Substitutions in a nanobody against a Paenibacillus ESAT-6-like protein

The target was an ESAT-6-like protein from Paenibacillus: MSGRIEVSPEELRRAAADIRSGSDYGGELVARMSQIIETLNAEWEGVSQQRFRTEAEETKAQLVNFIQMMNSMEQELMSIAARFAEADGQ

The binder began as this nanobody, numbered sequentially along its chain: EVQLVESGGGVVQPGGSLRLSCAASGSVSSRRVMAWYRQAPGKQRELVALISSRGRINSADSVKGRFTISRVNAKDTVYLQMNSLRPEDTALYYCYMFQLRGVDAGEYWGQGTLVTVSS

A model of the two together, with the target as the first chain:
Amino acid sequence: MSGRIEVSPEELRRAAADIRSGSDYGGELVARMSQIIETLNAEWEGVSQQRFRTEAEETKAQLVNFIQMMNSMEQELMSIAARFAEADGQ
Amino acid sequence: EVQLVESGGGVVQPGGSLRLSCAASGSVSSRRVMAWYRQAPGKQRELVALISSRGRINSADSVKGRFTISRVNAKDTVYLQMNSLRPEDTALYYCYMFQLRGVDAGEYWGQGTLVTVSS
């Protein structure tokens, strides 16, 4: 009774697909952050502009790292789904 | 190392058409956002059109109905078809890529290709 799997391979694949969709949306946000940074650079000069640009670039880098974490989670879920599918077919 | 190389810019009369290409070389992931930006003299760089990793397209209001972004996955190339060109479309056009996955994940910019629309 204990240890029985309650989630099917298909449910795991569906969850992985949802995570992939989220990380793809994150990529679009990175592109739009780059536009915002360039727009403000053209309209704003001085020490405050440089500090904001530095902070914005760091925030964008954190978003990129978060996207990599989501990609890893997606890959892990797909691997688990594959193993469950093999066990079921044996 | 990923490099983006734009081509297809030139001088064209108002109402004319141009097709810009951007070829990506190096280690390119299938999961990437591609876009075209432009910068006119004395103005800020602006997004012209974007195609997401899932193929969703977004374009600036100023170019909707006239410019079309497209991608050929087998060649790692993105295009911008520019129709009904106006003098205000004169700018340096940059290719942009954000690669979501891999050791070369991150943002990449081309050197730009100049489009001049004048009579």
């Amino acid at each position: 009774m204990s240890g029985r799997i309650e989630v099917s391979p298909e449910e795991l694949r569906r969850a992985a697909a949802d995570i992939r969709s989220g990380s793809d949306y994150g990529g679009e946000l990175v592109a739009r952050m780059s536009q915002i940074i360039e727009t403000l650079n053209a309209e704003w000069e001085g020490v405050s502009q440089q500090r904001f640009r530095t902070e914005a670039e760091e925030t964008k880098a954190q978003l990129v790292n978060f996207i990599q974490m989501m990609n890893s989670m997606e890959q892990e879920l797909m691997s688990i789904a594959a193993r469950f599918a093999e066990a079921d077919g044996q | 190392e990923v490099q983006l190389v734009e081509s297809g810019g030139g001088v064209v009369q108002p109402g004319g058409s141009l097709r810009l290409s951007c070829a990506a070389s190096g280690s390119v992931s299938s999961r990437r956002v591609m876009a075209w930006y432009r910068q006119a003299p004395g103005k800020q760089r602006e997004l012209v059109a974007l195609i997401s990793s899932r193929g969703r397209i977004n374009s600036a209001d100023s170019v909707k109905g006239r410019f079309t972004i497209s991608r050929v996955n087998a060649k790692d190339t993105v295009y911008l078809q520019m129709n009904s060109l106006r003098p205000e479309d004169t700018a340096l056009y940059y290719c942009y890529m954000f690669q979501l996955r891999g050791v070369d994940a991150g943002e990449y910019w081309g050197q730009g290709t100049l489009v001049t629309v004048s009579s």

All structures and binding effects described here were predicted by computation, and none was measured.

1. The first step, R56Y/A105L, left predicted binding about the same. In the binder's CDR2, R56 had formed a salt bridge with target E28, whereas tyrosine found no lasting partner. In CDR3, A105 had only grazed target Q68, and the longer leucine rested against it, although binder L100 lost its backbone hydrogen bond to that glutamine. Gains and losses may have cancelled, and the starting design stayed.

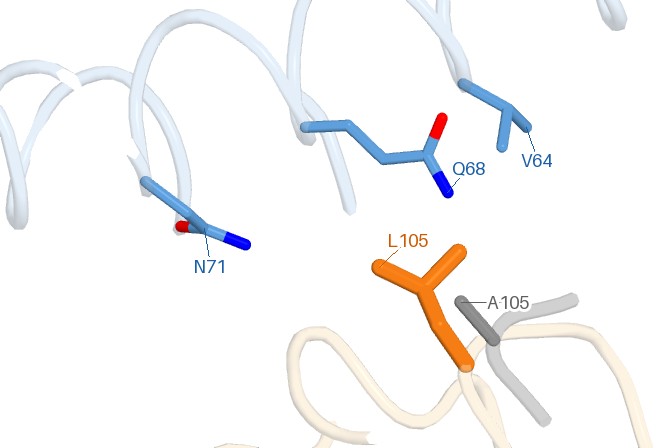
A105L is shown with target V64, Q68 and N71, with the old side chain gray, the new one orange and the target's residues blue. Dashes in these pictures mark polar contacts in a single prediction; the discussion ignores those that don't recur across predictions.

2. R101D, in CDR3, was expected to enhance affinity. The arginine had lain against target N71 and Q75 and formed a salt bridge with E74, while the aspartate only brushed N71. Giving up a salt bridge would ordinarily be a cost, so the contacts did not explain the gain. R101D was carried forward in the best design so far.

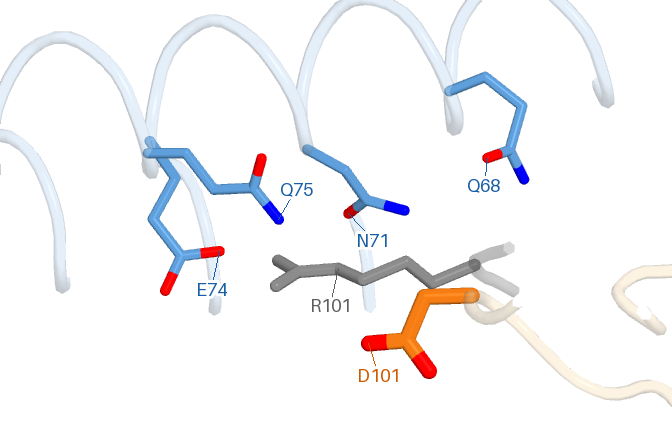
R101D is shown with target Q68, N71, E74 and Q75.

3. N58I/F98E scored far below the best design so far and was dropped. No reliable complex emerged, leaving only the old contacts to reason from. N58 in CDR2 had hardly reached target R32, but F98 in CDR3 had covered target G27, V30, V64 and I67. Burying a carboxylate on that nonpolar patch would probably be costly, though the two substitutions were not separated.

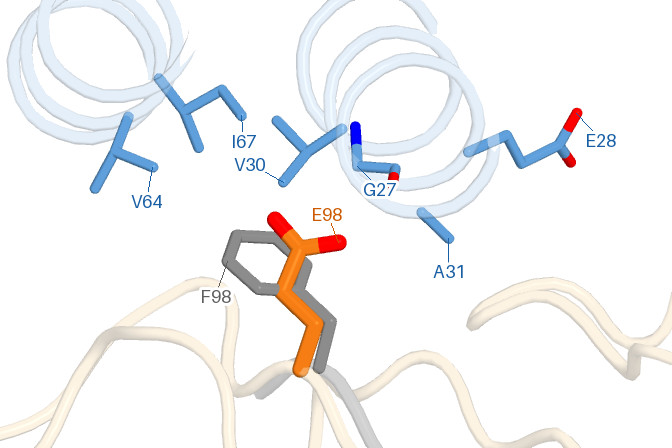
F98E appears beside target residues including G27, V30, V64 and I67.

4. With S53R, in CDR2, predicted binding was weaker. The serine had donated a hydrogen bond to target D24. Arginine might seem a natural partner for an aspartate, but this variant could not be placed on the target with confidence. The long side chain may have been hard to accommodate in this design, and serine stayed.

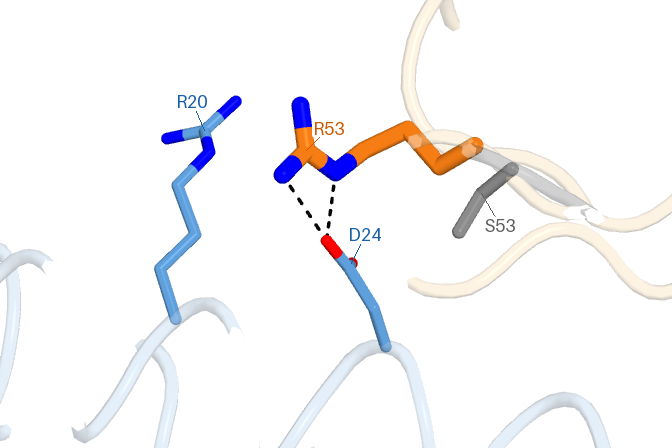
S53R is drawn with target R20 and D24.

5. F98I was predicted to be very damaging and was not kept. Phenylalanine had spanned the patch from target G27 and V30 to V64 and I67, and with isoleucine the binding geometry became uncertain. Isoleucine is nonpolar too, but shorter and branched near the backbone, so hydrophobicity alone was apparently insufficient in this setting.

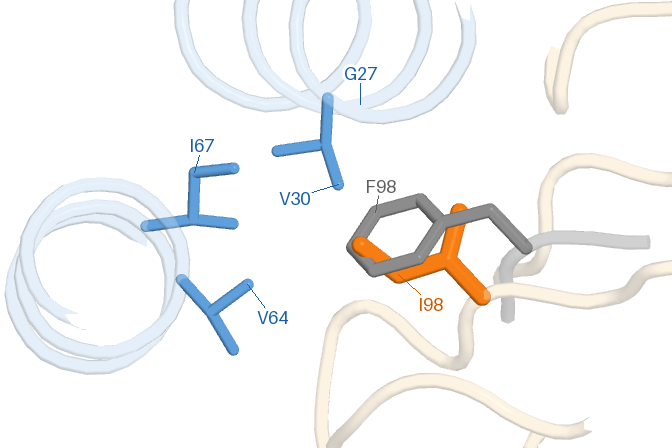
F98I is shown with target G27, V30, V64 and I67.

6. The CDR3 pair Y96T/D101Y was expected to reduce affinity greatly and was set aside. Binder Y96 had leaned on target A31, and D101 had only skimmed target N71. The variant had no dependable bound structure. Threonine may have been too short to reach A31, or tyrosine too bulky at 101, and either could have contributed.

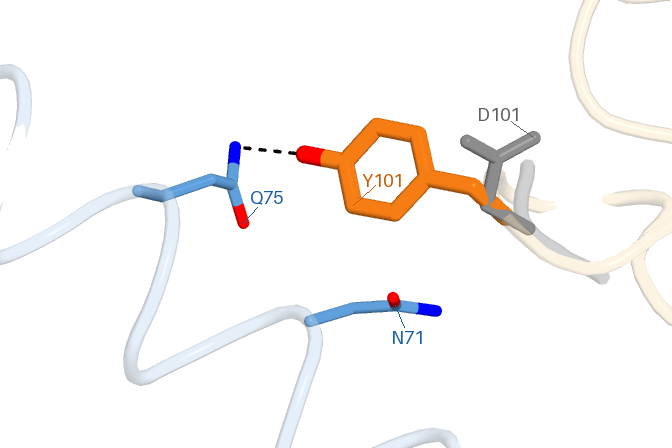
D101Y appears with target N71 and Q75.

7. Predicted binding was much weaker for S52N/F98Q, and neither substitution was retained. S52 in CDR2 had sat against target E28 and hydrogen-bonded to it, while binder F98 had occupied the nonpolar patch. The new contacts could not be established. A polar amide would plausibly suit that patch poorly, but disturbing the serine could also have mattered.

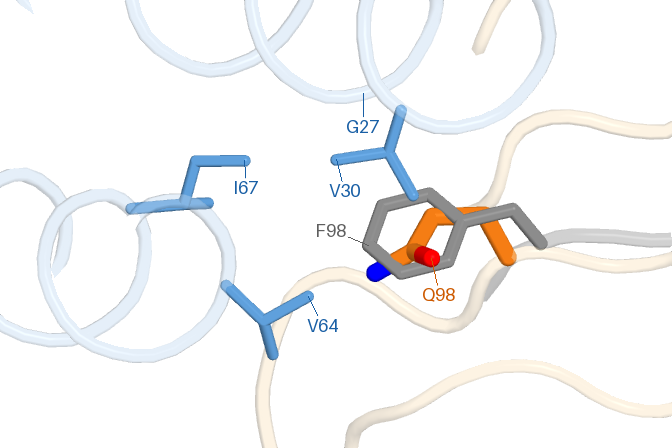
F98Q is drawn beside target G27, V30, V64 and I67.

8. F98L scored far below the best design so far. Leucine preserved the nonpolar character, yet gave no trustworthy arrangement on the target. Together with step 5, this suggested that the design at this stage depended on the ring's reach or flat shape across target G27, V30, V64 and I67. Phenylalanine remained.

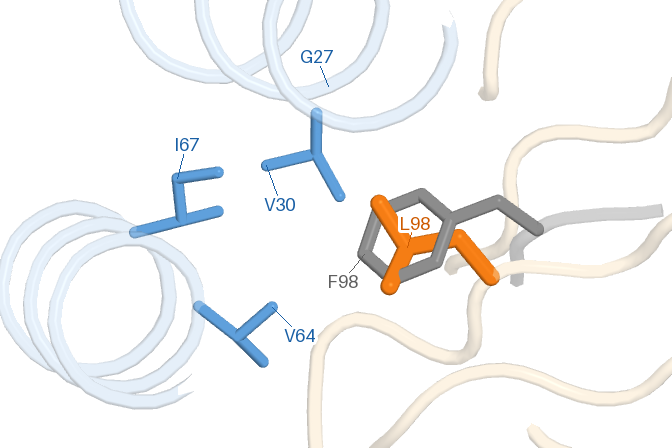
F98L is shown with target G27, V30, V64 and I67.

9. R56K/L100Y was predicted to be advantageous, and both substitutions were carried forward. In CDR3, L100 had contacted target D24 and G27, with backbone hydrogen bonds to Q68 and N71. Tyrosine kept all but the Q68 bond, reached target I67 and added a hydrogen bond to D24. K56 lost the salt bridge to target E28, but binder R54 took it up. Elsewhere, binder D101 gained a hydrogen bond to target N71, and binder V33 replaced Y37 and Y96 against target A31. A ring with a polar tip seemed well suited to this mixed surface, although the pairing left the credit unassigned.

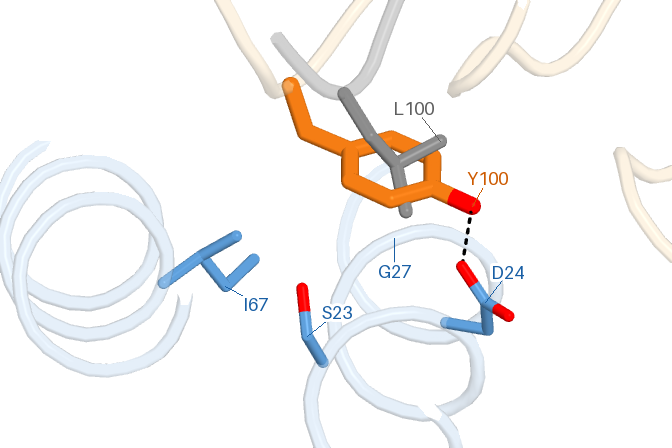
L100Y appears with target S23, D24, G27 and I67.

10. R31M/R54Y was expected to reduce affinity sharply and was discarded. R31 in CDR1 had made salt bridges with target D24 and E74 and hydrogen bonds with S23 and N71. R54 in CDR2 had lain against target D24 and paired with E28. No convincing complex was found, plausibly because two positive charges facing an acidic surface had gone at once.

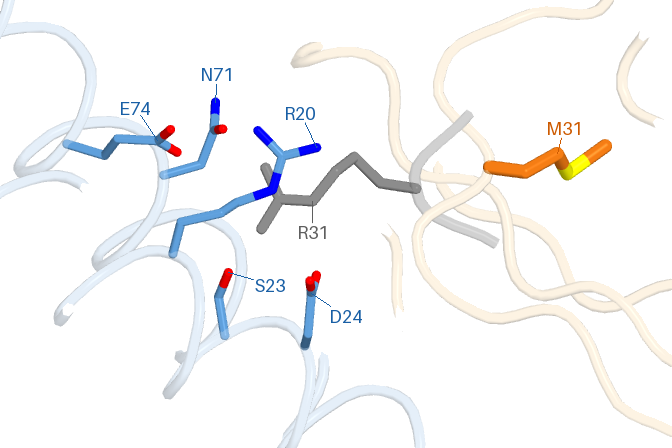
R31M is drawn with target R20, S23, D24, N71 and E74.

11. S53Q/G102N was predicted to be tolerated, with no clear gain. Glutamine settled against target D24, which serine by then scarcely reached. G102 in CDR3 had offered a backbone hydrogen bond to target Q68, whereas asparagine bonded to target Q68, N71 and S72. However, binder R31 lost its links to target S23 and D24, and binder D101 lost its bond to N71. New polar contacts seemed merely to replace old ones, and the pair was not adopted.

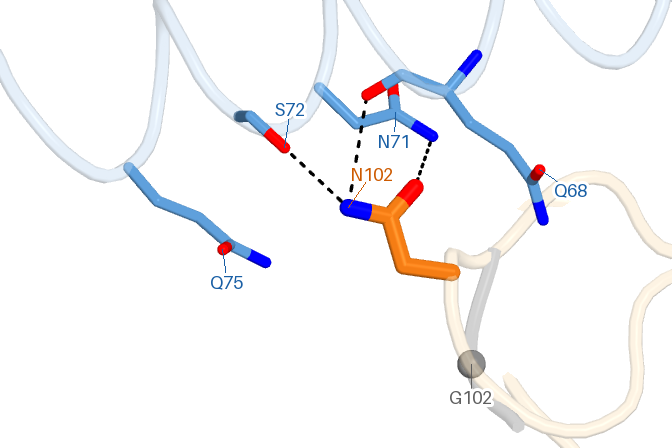
G102N is shown with target Q68, N71, S72 and Q75.

12. D101T/A105T scored level with the best design so far, which stayed unchanged. Threonine at 101 gave up the hydrogen bond to target N71, while threonine at 105 made fuller contact with target Q68 than alanine had. Binder F98 gained contact with target I67, and binder G102 lost its bond to Q68. This looked like another even exchange.

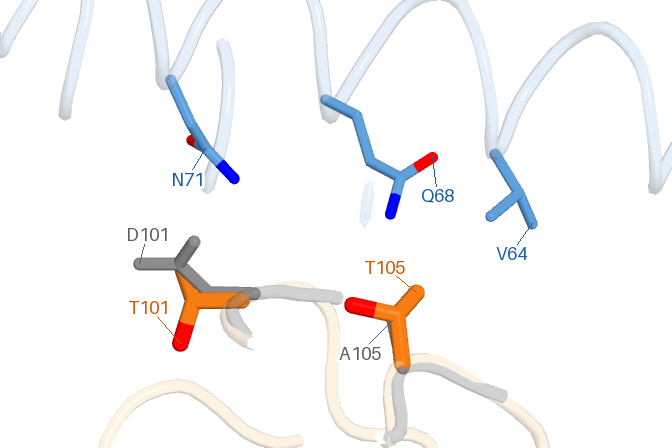
D101T and A105T appear with target V64, Q68 and N71.

13. S30N, in CDR1, made little difference to predicted binding and was not taken forward. Neither serine nor asparagine engaged the target consistently. The neighbouring binder R31 again lost its bonds to target S23 and D24, which suggested that those particular contacts were dispensable.

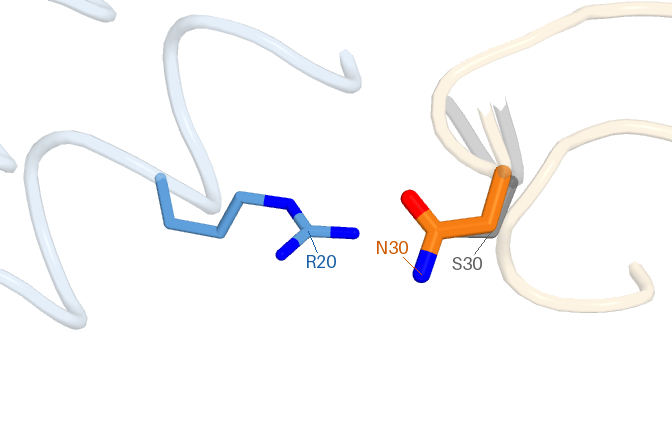
S30N is drawn with target R20.

14. With Y100Q, predicted binding was far weaker. Tyrosine had lain across target D24, G27 and I67, hydrogen-bonding to D24 and, through its backbone, to N71. Glutamine made only a hydrogen bond to the backbone of target S23. Among other shifts, binder R54 lost its salt bridge to target E28, and framework L47 left target Q35. A polar group apparently could not replace the ring's broad packing, so tyrosine stayed.

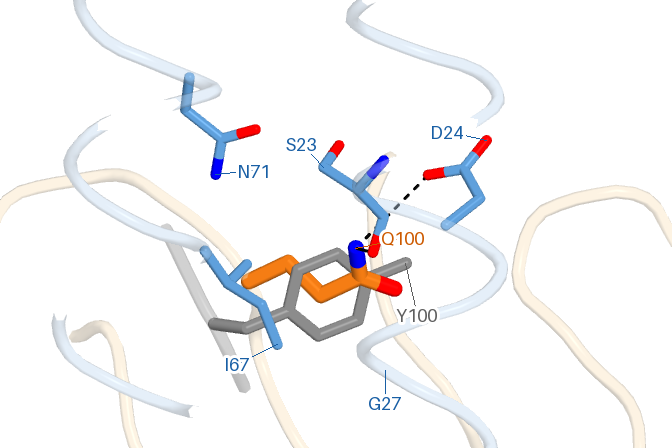
Y100Q is shown with target S23, D24, G27, I67 and N71.

15. S53R/F98I scored above the best design so far and replaced it. Where serine had hardly met target D24, R53 lay against it and formed a salt bridge, despite the nearby positive charge of target R20. I98 contacted target V30 and A31, where phenylalanine had covered G27, V30 and V64. Binder Y96 gained a hydrogen bond to target S34, binder Y100 reached target S23, and binder R31 traded its S23 and D24 bonds for packing against target N71. Each substitution alone had been predicted to be damaging in steps 4 and 5, before R56K/L100Y. Perhaps Y100, by covering target I67, had made the ring at 98 unnecessary, or perhaps the two new residues needed each other.

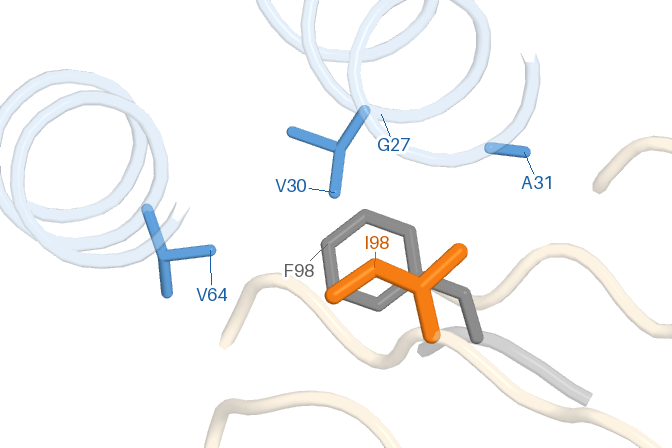
F98I appears with target G27, V30, A31 and V64.

16. Y96I was predicted to be severely damaging and was rejected. Tyrosine had rested on target A31 and S34 and hydrogen-bonded to S34, whereas isoleucine held no stable contact. Framework R45 also lost its salt bridge to target E38, and binder E107 its packing against target K60. The tyrosine's length and hydroxyl probably helped seat this whole part of the interface.

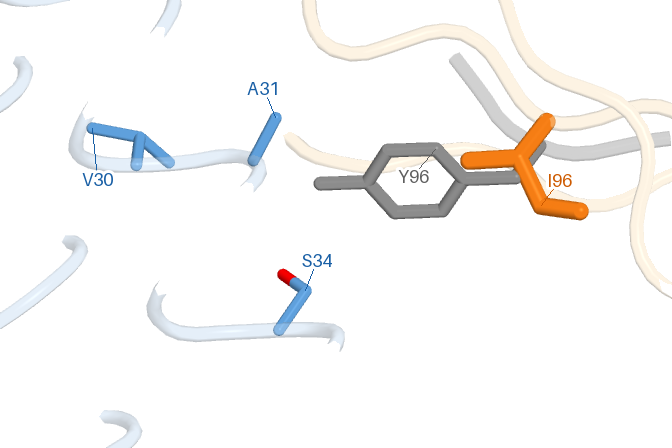
Y96I is drawn with target V30, A31 and S34.

17. For V33E/N58D, affinity was expected to fall steeply, and the pair was left behind. V33 in CDR1 had nestled against target E28 and A31, while N58 had made only glancing contact with target Q35. The variant's placement was unresolved. Added negative charge near E28 was a likely cause, though the share of each substitution remained unknown.

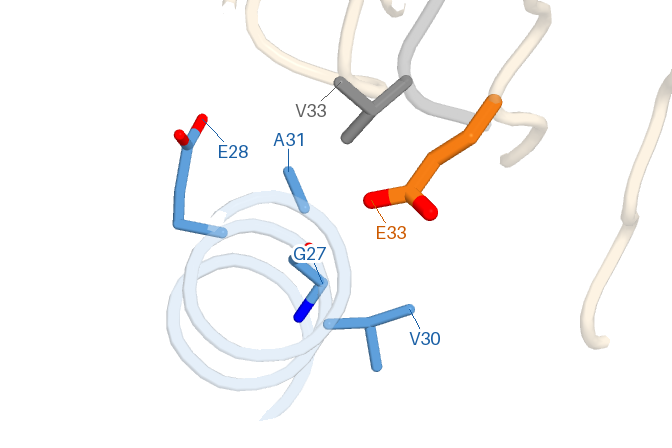
V33E is shown with target G27, E28, V30 and A31.

18. Y100T scored far below the best design so far and was not kept. Tyrosine had stretched over target S23, D24, G27 and I67, and with threonine no credible bound arrangement was obtained. Threonine also carries a hydroxyl but is much shorter. As with glutamine, the result pointed to a need for the large aromatic side chain.

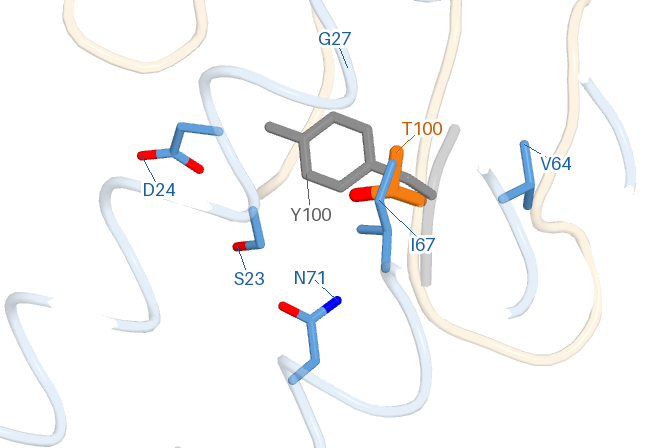
Y100T appears with target S23, D24, G27, V64, I67 and N71.

19. R31G/I98F gave much weaker predicted binding and was not adopted. Glycine removed the side chain that had bonded to target N71 and E74, and phenylalanine replaced the isoleucine lying on target V30 and A31. The resulting complex was too uncertain to interpret. Since phenylalanine had served in earlier designs, losing R31 seemed the likelier cause, but the ring might also have fitted poorly once R53 was present.

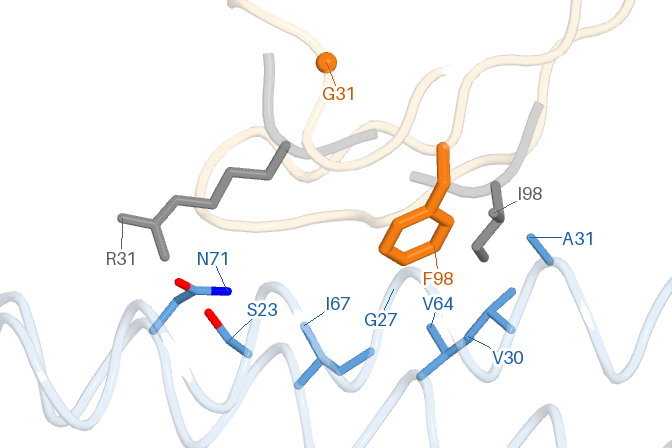
R31G and I98F are drawn with target residues including S23, V30, A31 and N71.

The best design overall came from step 15. It carried S53R/R56K/F98I/L100Y/R101D, scored far above the start and had a confidently predicted interface.

Its sequence was: EVQLVESGGGVVQPGGSLRLSCAASGSVSSRRVMAWYRQAPGKQRELVALISRRGKINSADSVKGRFTISRVNAKDTVYLQMNSLRPEDTALYYCYMIQYDGVDAGEYWGQGTLVTVSS

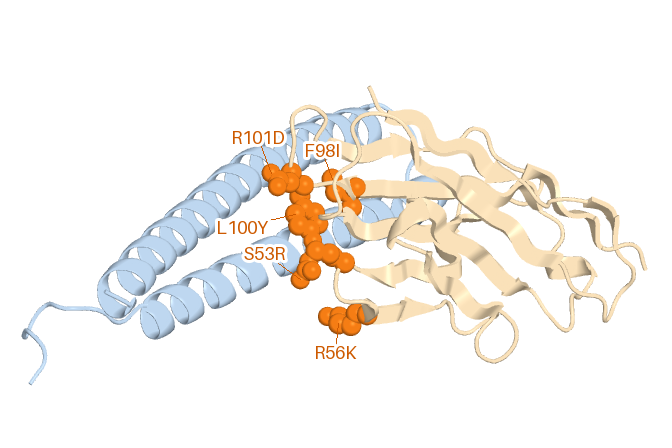
The whole final complex is shown with the target pale blue, the binder pale orange and the side chains that differ from the start as orange spheres.

The predictions favored positive binder side chains facing the acidic residues of the target's helices. In the final complex, binder R31 paired with target E74, R53 with target D24, R54 and K56 with target E28, and framework R45 with target E38. Binder S52 added a hydrogen bond to E28, and binder E107 met target K60. Salt bridges were not automatically useful, however, since aspartate was preferred at 101 over an arginine that had made one.

On the nonpolar surface, the predictions favored CDR3 tyrosines that both packed and hydrogen-bonded: Y100 across target D24, G27 and I67, and Y96 on target A31 and S34. Single substitutions supported both. Binder position 98 called for a hydrophobic side chain whose best shape depended on its company, with phenylalanine preferred alongside L100 and S53, and isoleucine succeeding alongside Y100 and R53.

The changes to avoid were shrinking either tyrosine and, on the less direct evidence of paired substitutions, putting polar residues at 98, removing the arginines at 31 and 54, or adding acids at 33 and 58. The substitutions tried at binder positions 30, 102 and 105 came with no predicted benefit, even where they added contacts.